# A nanobody against a Bacillales post-transcriptional regulator

Target, a post-transcriptional regulator from Bacillales: MIEELCISKAKEFRLIGYEYVTGEDIWDCVSEKYKKNGNPALHKVVNDILSLKSTQFMNWMTLSVYKGPPR

Starting nanobody: EVQLQASGGGFVQPGGSLRLSCAASGYNFSLFSMGWFRQAPGKEREFVSAISALFGGRTYYADSVKGRFTISRDNSKNTVYLQMNSLRAEDTATYYCAPVRRAMNGGFVPIGDYWGQGTQVTVSS

Backbone model:
């Protein structure tokens, strides 16, 4: 289940030190590439979640701060 | 092209209710979290509420609206809703919808600059 994969990835990142990461955060990060490319195949979604690296996630989060998120 | 059209605003007395709708097109609506923001004249746009794409549509609310506002979505209609109850004068603002994601700092940020025209809510006796 996609939700369980996102939860598991979030736990992995919390162990590395990203204390407040949730499964929703993982999904928001991964799904950004699907905005206009049509509905992705399930195996692509699964692979994108499993292969997400903490450095990719942190870079994605850092870019969102520079675009002026609410504080 | 991404389009977001908010509607349902109007004039209401304090204590009244309104239901806002936001019709979205031009992107994979069901895959993205959606949020409501508001902006009063002379103030910065502020977060109101969000509903996630997964996890049964988990909801989030700014402290100032908790217990009074309810966000929901209908993926078959590409629409997000905001039910606003117990309205107060400080809720007066233009309300905007946008696809959003959660930032590491705990806030919500729009994905892109697709704000649309918004819908005006005015709460006055």
């Amino acid at each position: 289940m996609i939700e369980e994969l996102c939860i598991s990835k979030a736990k992995e990142f919390r162990l590395i030190g990203y204390e407040y990461v949730t499964g929703e955060d993982i999904w928001d990060c991964v799904s950004e590439k699907y905005k206009k490319n049509g509905n992705p195949a399930l195996h692509k979604v699964v692979n994108d979640i499993l292969s997400l690296k903490s450095t990719q996630f942190m870079n994605w989060m850092t870019l969102s701060v520079y675009k002026g998120p609410p504080r | 092209e991404v389009q977001l059209q908010a509607s349902g605003g109007g004039f209401v007395q304090p204590g009244g209710s309104l239901r806002l709708s936001c019709a979205a097109s031009g992107y994979n609506f069901s895959l993205f979290s959606m949020g409501w923001f508001r902006q009063a004249p002379g103030k910065e746009r502020e977060f109101v509420s969000a509903i996630s794409a997964l996890f049964g549509g988990r909801t989030y609310y700014a402290d100032s609206v908790k217990g009074r506002f309810t966000i929901s979505r209908d993926n078959s209609k590409n629409t997000v809703y905001l039910q606003m109850n117990s309205l107060r004068a400080e809720d007066t603002a233009t309300y905007y919808c946008a696809p959003v994601r959660r930032a590491m700092n705990g806030g919500f940020v729009p994905i892109g600059d697709y704000w649309g025209q918004g819908t005006q809510v005015t709460v006055s006796s």

The site on the target is largely helical. It mixes acidic residues (Glu3, Glu24, Asp25, Asp28, Glu32) with hydrophobic ones (Ile7, Trp27, Tyr34, Trp60, Met61) and includes a loop running from Lys35 to Pro40.

All structures and binding outcomes here come from computation, not measurement. Residues are numbered sequentially along each chain, not by an antibody scheme. Each step alters the baseline, meaning the best nanobody so far.

## Step 1: L31R/V100L

Leu31 in CDR1 becomes arginine and Val100 in CDR3 becomes leucine. The starting nanobody cannot be placed reliably on the target, so their contacts are unknown. For predicted binding, the pair is harmful. The variant's placement is also uncertain, leaving no structural explanation.

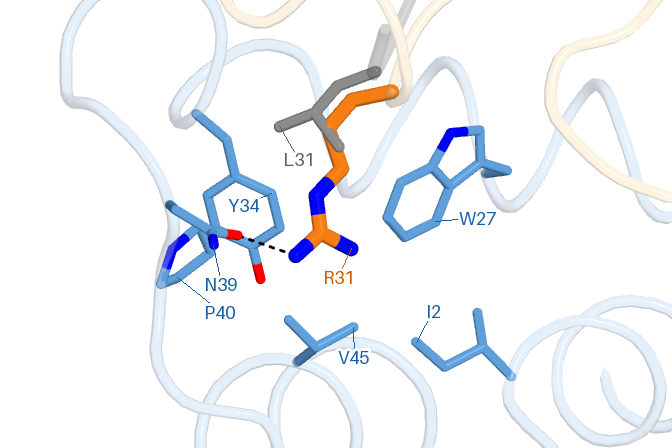
L31R near target Trp27, Tyr34 and Pro40, with the old side chain gray, the new one orange and target residues blue. Each close-up shows one of several predicted models, with close polar atoms joined by dashes; only those that persist from model to model count as bonds in the text.

## Step 2: A103G/G112D

Still on the starting sequence, CDR3 loses a methyl group at Ala103 and gains a carboxylate at Gly112. The model estimates that this greatly boosts binding, and the variant becomes the baseline.

A defined complex emerges, in which Asp112 forms a salt bridge with target Lys35 and Gly103 grazes target Met61 and Ser64. The charge pair may anchor the loop while glycine lets it settle against the helix, but their contributions cannot be separated.

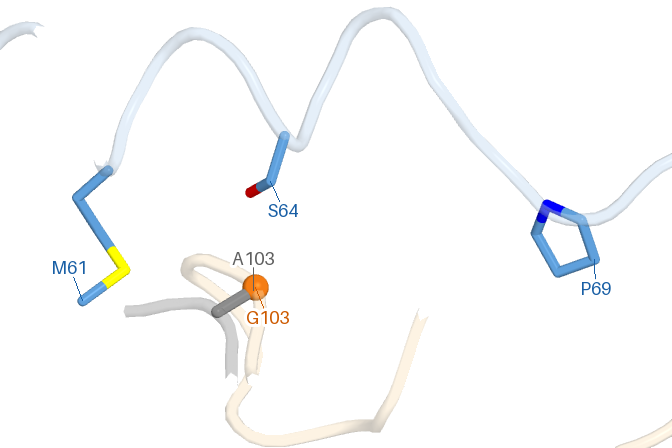
A103G near target Met61, Ser64 and Pro69.

## Step 3: N28T/R58K

Asn28 in CDR1 hydrogen-bonds to the target backbone at Tyr34 and Asn37, and meets target Lys35 through packing and a main-chain hydrogen bond. Arg58 in CDR2 forms a salt bridge with target Glu24. Substituting both is predicted to yield a looser binder.

Thr28 bonds to the target backbone at Lys35 and Gly38, Lys58 scarcely reaches target Glu24, and binder Arg101 loses its bond to the backbone of target Trp60. Either shorter side chain could be responsible.

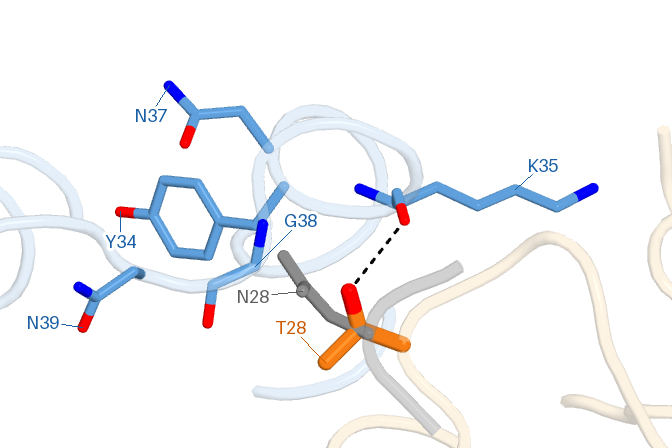
N28T beside target Tyr34, Lys35, Asn37 and Gly38.

## Step 4: N28T/R58K/M104L

The same pair is joined by a substitution at Met104 in CDR3, which rests on target Met61, Thr62 and Val65. Predicted affinity falls relative to the baseline.

The bonds to target Tyr34 and Asn37 and the bridge to Glu24 are again missing, and Leu104 lacks the contact with target Val65. New packing of binder Ile111 on target Glu32 apparently does not compensate.

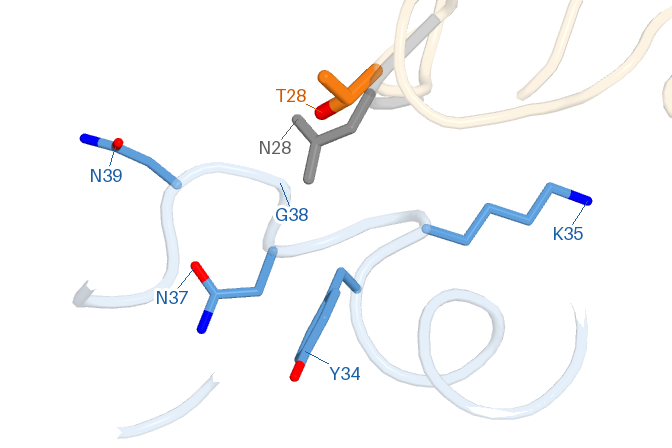
N28T with target Tyr34, Lys35 and Asn37 to Asn39.

## Step 5: N28T/M104L

Binder Arg58 stays, while Asn28 on the target loop and Met104 on the target helix are replaced. The predicted outcome is a loss of affinity.

Leu104 keeps methionine's partners here, whereas Thr28 again trades target Tyr34 and Asn37 for Gly38. A hydroxyl may bridge this backbone less well than an amide, though a cost from leucine remains possible.

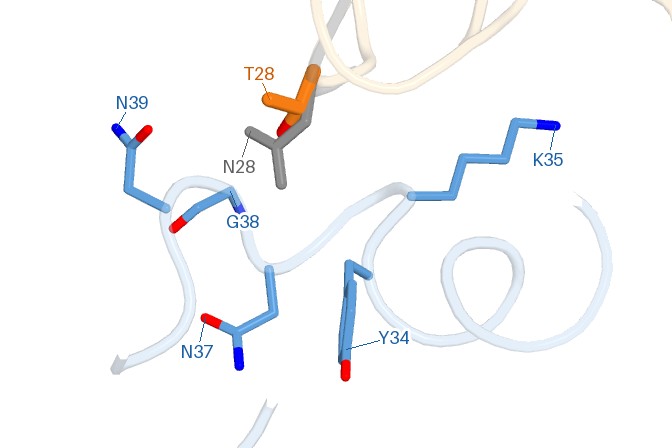
N28T alongside target Tyr34, Asn37 and Gly38.

## Step 6: L54G/G56A/M104L

In CDR2, Leu54 lies against target Glu3 and Trp27, and Gly56 brushes the same glutamate. Replacing them along with Met104 is harmful to modelled binding.

Gly54 gives up target Trp27, Ala56 remains marginal, and Leu104 misses target Val65. Binder Phe55 picks up target Cys6 and Trp27, but perhaps too little to replace the lost hydrophobic packing.

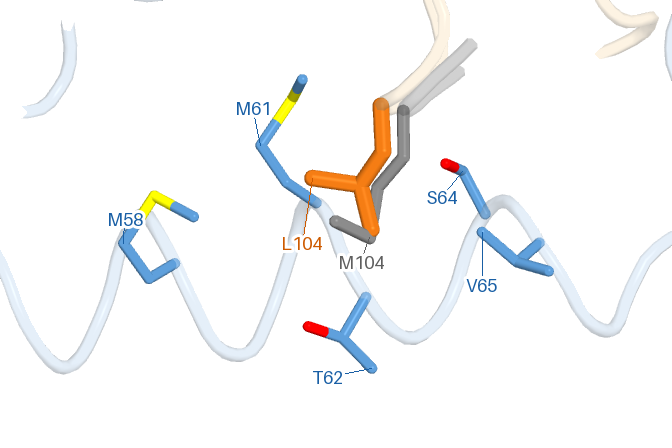
M104L near target Met61, Thr62 and Val65.

## Step 7: G26R/F32L/F55Y

Gly26 skims target Lys36, Phe32 covers target Ser31, Glu32 and Lys35, and Phe55 sits among target Glu3, Ile7, Gly23 and Glu24. The model estimates that these substitutions diminish binding.

Arg26 makes only glancing contact, Leu32 retains just target Lys35, and Tyr55 keeps the old ring's partners. Possible costs are a positive charge beside target Lys35 and Lys36, or a hydroxyl that gains no hydrogen bond to the target.

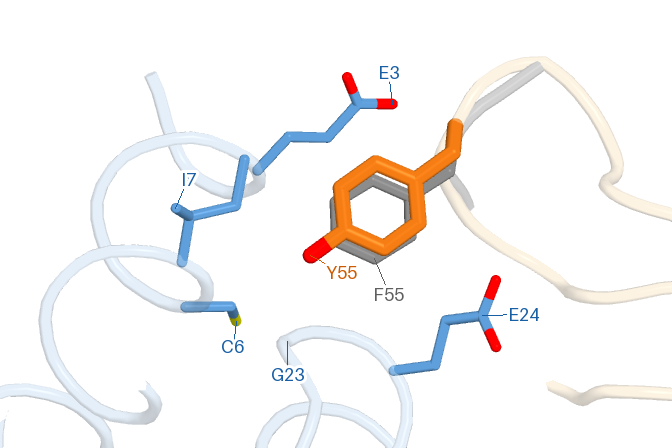
F55Y among target Glu3, Ile7, Gly23 and Glu24.

## Step 8: F32H/R101F

Phe32, on target Ser31, Glu32 and Lys35, changes together with Arg101. This CDR3 arginine lies along target Asp28, Trp60 and Ser64, pairs with Glu32 and bonds to the Trp60 backbone. The result is predicted to be a far looser binder.

No reliable complex remains. Phenylalanine offers neither charge nor hydrogen bonds to this acidic surface, and histidine may weaken the neighbouring packing.

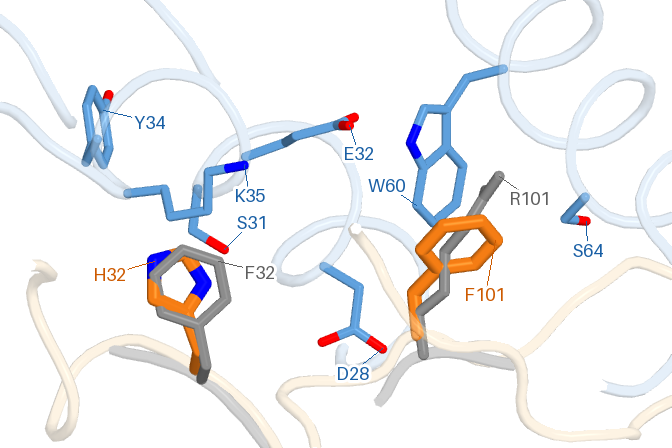
R101F and F32H near target Asp28, Glu32, Lys35 and Trp60.

## Step 9: N28T/V100A

Asn28 holds the target loop, while Val100 has no consistent partner. For this variant, computed affinity falls below the baseline.

Thr28 engages only target Gly38, and Ala100 grazes target Asp28. Binder Ser33 gains a hydrogen bond to that aspartate, while binder Phe32 leaves target Glu32. The lost loop bonds plausibly outweigh the gain.

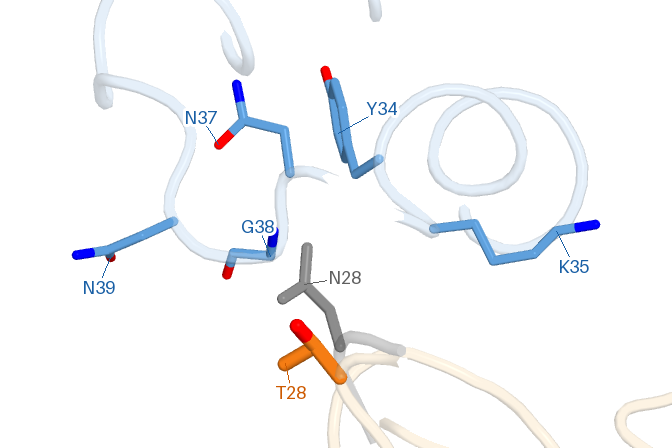
N28T near target Lys35, Asn37 and Gly38.

## Step 10: L54F/R101H/P110Y

Leu54 contacts target Glu3 and Trp27, Arg101 links target Glu32 and Trp60, and Pro110 in CDR3 just reaches target Pro70. The predicted outcome is a loss of affinity.

Phe54 keeps only target Trp27. His101 hydrogen-bonds to target Ser64 but lacks arginine's salt bridge and backbone bond. Tyr110 adds contacts with target Lys67 and Gly68, suggesting that gains at the rim do not repay the losses elsewhere.

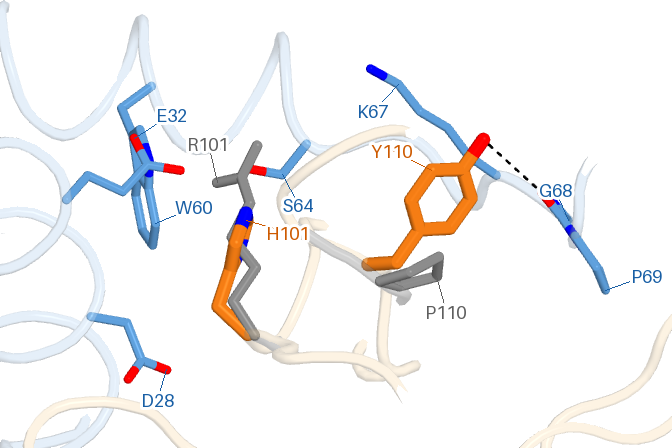
R101H and P110Y with target Glu32, Trp60, Ser64, Lys67 and Gly68.

## Step 11: F32L/V100A/F108W

Phe32 rests on target Ser31, Glu32 and Lys35, whereas Val100 and Phe108 in CDR3 make no lasting contact. For predicted binding, the combination is strongly beneficial, and it becomes the baseline.

Leu32 touches only target Lys35, while Ala100 and Trp108 brush target Asp28. Binder Ser33 hydrogen-bonds to that aspartate, and binder Val2 and Tyr27 settle on target Lys36. Binder Asn28 stops packing on target Lys35, and binder Arg101 loses its bridge to target Glu32.

The direct contacts hardly explain so large a gain; the loops may simply seat better. F32L and V100A each appear in an earlier, weaker variant, so their company probably matters.

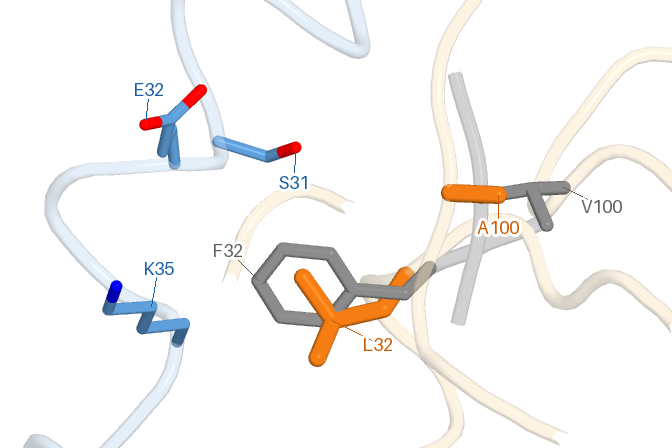
F32L and V100A with target Ser31, Glu32 and Lys35.

## Step 12: L54E/R101K

Leu54 still covers target Glu3 and Trp27, and Arg101 spans target Asp28, Trp60 and Ser64. The model estimates sharply diminished binding.

Glu54 retains only target Trp27, and binder Phe55 loses its backbone bond to target Glu3, as might follow from repulsion between carboxylates. Lys101 bonds to the target backbone at Trp60 and Leu63 but packs against Trp60 alone, perhaps for want of arginine's broad, flat tip.

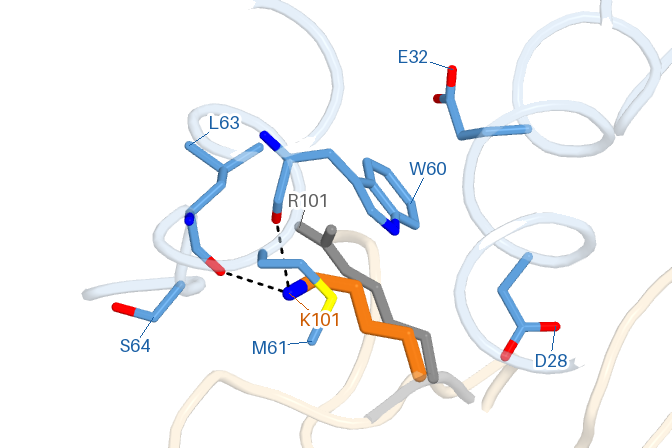
R101K near target Asp28, Trp60, Leu63 and Ser64.

## Step 13: Y27R/R58Q/I111V

Tyr27 leans on target Lys36, Arg58 pairs with target Glu24, and Ile111 lies across target Glu32 and Lys35. These substitutions are expected to yield a much looser binder.

Arg27 and Val111 make hydrogen bonds to target Lys36 and Lys67 respectively, but packing on target Lys35 and Lys36 recedes, and neutral Gln58 cannot form the salt bridge. Both losses probably contribute.

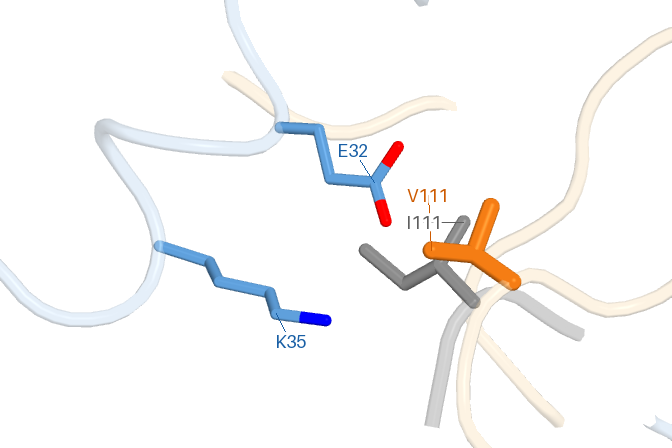
I111V beside target Glu32 and Lys35.

## Step 14: L32V/D113N

Leu32 contacts target Lys35, and Asp113 in CDR3 has no stable partner on the target. Predicted affinity falls steeply.

Val32 keeps the lysine contact, Asn113 skims target Val65, Lys67 and Gly68, and binder Arg101 leaves target Ser64. These modest changes do not explain the size of the loss.

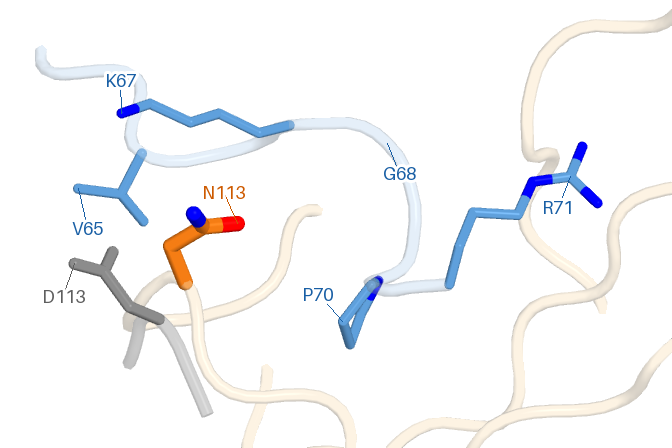
D113N near target Val65, Lys67 and Gly68.

## Step 15: L54Y/I111V/D112F

Leu54 sits on target Glu3 and Trp27, while Ile111 and Asp112 hold target Lys35 by packing and charge. The predicted outcome is a large loss of affinity.

The variant cannot be positioned reliably. Removal of the salt bridge is a plausible cause, though the bulkier Tyr54 and smaller Val111 may share responsibility.

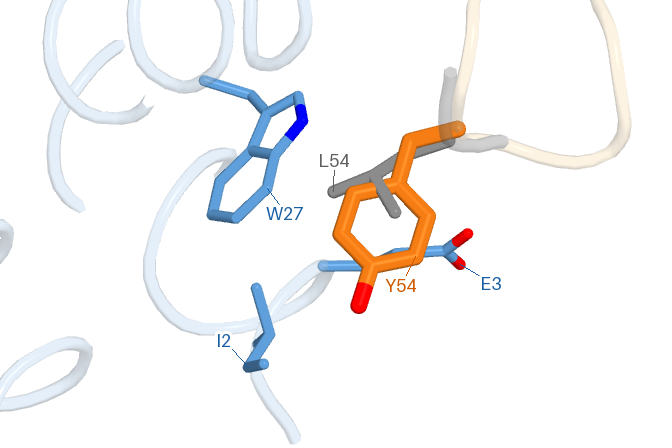
L54Y near target Ile2, Glu3 and Trp27.

## Step 16: L31F/L32A/S33N

Leu31 packs against target Trp27 and Tyr34, and its backbone bonds to target Trp27 and Ser31. Leu32 meets target Lys35, and Ser33 bonds to target Asp28. Replacing this CDR1 stretch is very harmful to predicted binding.

Phe31 reaches target Pro40 but drops the Ser31 bond, Ala32 loses contact, and Asn33 keeps its partner. Binder contacts with target Lys36 and Asn37 also vanish, suggesting that CDR1 is displaced.

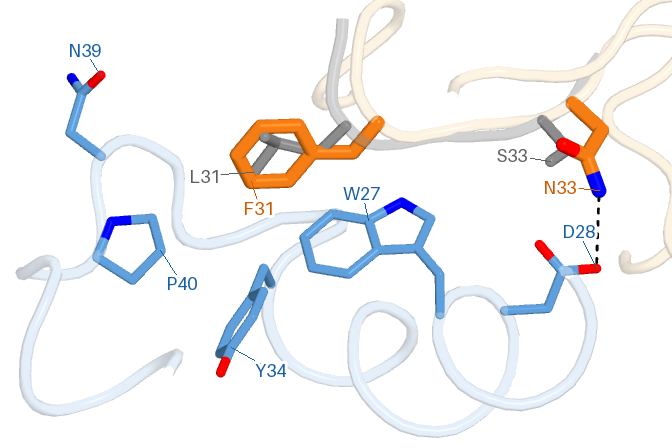
L31F and S33N with target Trp27, Asp28, Tyr34 and Pro40.

## Step 17: R101L/I111W/D113W

Arg101 bonds to the backbone of target Trp60, Ile111 covers target Glu32 and Lys35, and Asp113 has no regular target partner. The model estimates greatly diminished binding.

Leu101 loses that bond and the contact with target Ser64, and binder Arg102 releases the backbone of target Tyr20. Trp111 keeps isoleucine's partners, and Trp113 spreads over target Gly68 to Pro70. Hydrophobic bulk seems a poor exchange for these polar groups.

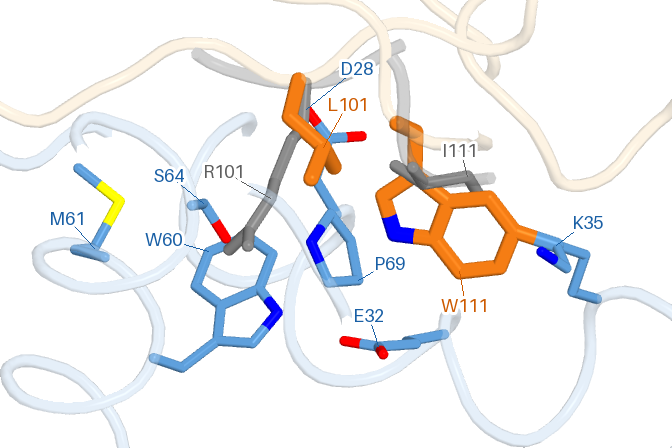
R101L and I111W near target Asp28, Glu32, Lys35 and Trp60.

## Step 18: N28D/M104L

Asn28 bonds to the target backbone at Tyr34, Lys35 and Asn37, and Met104 rests on target Met61 and Thr62. The pair is predicted to yield a looser binder.

Asp28 keeps target Lys35 but turns toward Gly38 and Asn39. Leu104 packs against target Thr62 and makes a main-chain bond with Met61. Like threonine, aspartate lacks the amide NH2 that probably suits this loop's carbonyls, although neither is tested alone.

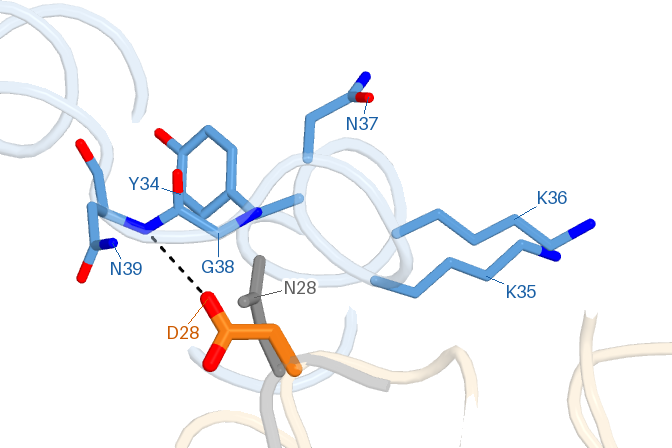
N28D beside target Tyr34 to Asn39.

## Step 19: R58K/M104P

Arg58 packs and pairs with target Glu24, and Met104 contacts target Met61 and Thr62. Predicted affinity stays about level, and the baseline is retained.

Lys58 preserves the salt bridge this time, Pro104 keeps target Met61, and binder Arg101 gains a bond to that methionine's backbone. Both positions appear to tolerate change in this setting.

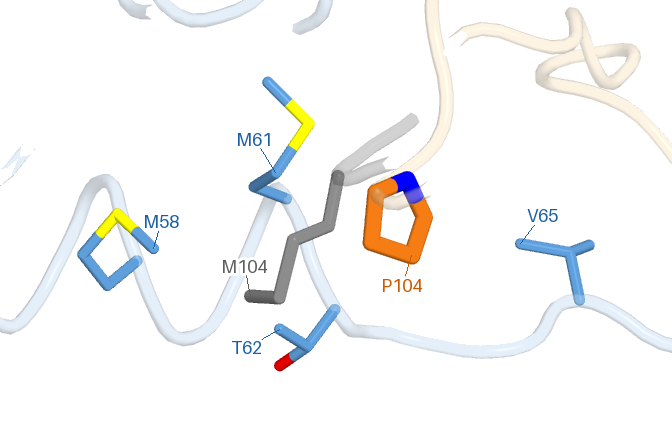
M104P near target Met61, Thr62 and Val65.

## What the target asks of a binder

The best design comes from step 11 and carries F32L/V100A/A103G/F108W/G112D. Its interface is modelled with confidence, and its predicted binding far exceeds that of the start.

Final nanobody: EVQLQASGGGFVQPGGSLRLSCAASGYNFSLLSMGWFRQAPGKEREFVSAISALFGGRTYYADSVKGRFTISRDNSKNTVYLQMNSLRAEDTATYYCAPARRGMNGGWVPIDDYWGQGTQVTVSS

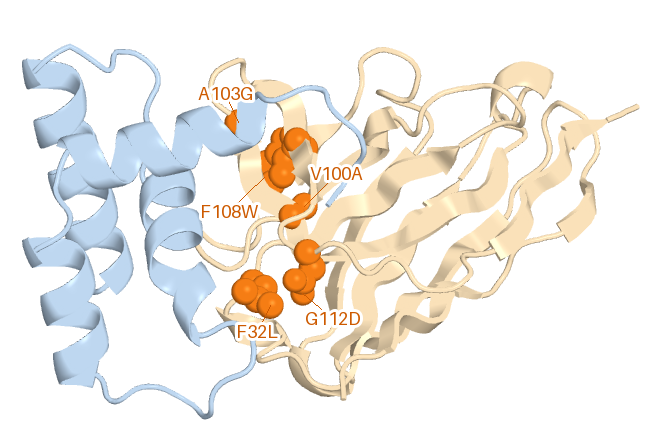
The final complex, with the target pale blue, the binder pale orange and side chains that differ from the start as orange spheres.

The predictions favor complementary charges: binder Asp112 against target Lys35, and binder Arg58 and Arg102 against target Glu24 and Asp25. Lysine can serve at position 58, but does not always make the bridge. They also favor well-placed hydrogen-bond donors, with binder Asn28 on the target backbone at Tyr34 and Asn37, binder Arg101 on that of Trp60, and binder Ser33 on target Asp28.

Hydrophobic packing completes the modelled fit. Binder Leu31 and Leu54 meet target Trp27, binder Phe55 covers target Ile7, binder Leu32 and Ile111 rest on target Lys35, and binder Tyr27 on target Lys36. In the binder, Leu32, Ala100 and Trp108 are supported as a set, as are Gly103 and Asp112.

The predictions disfavor variants that replace binder Asn28, Leu54 or Arg101, remove the charges at positions 58 and 112, put arginine beside the target's Lys35 and Lys36, or trade polar anchors for aromatic contacts at the rim. Because every step combines substitutions, these preferences remain inferences, firmest where they recur.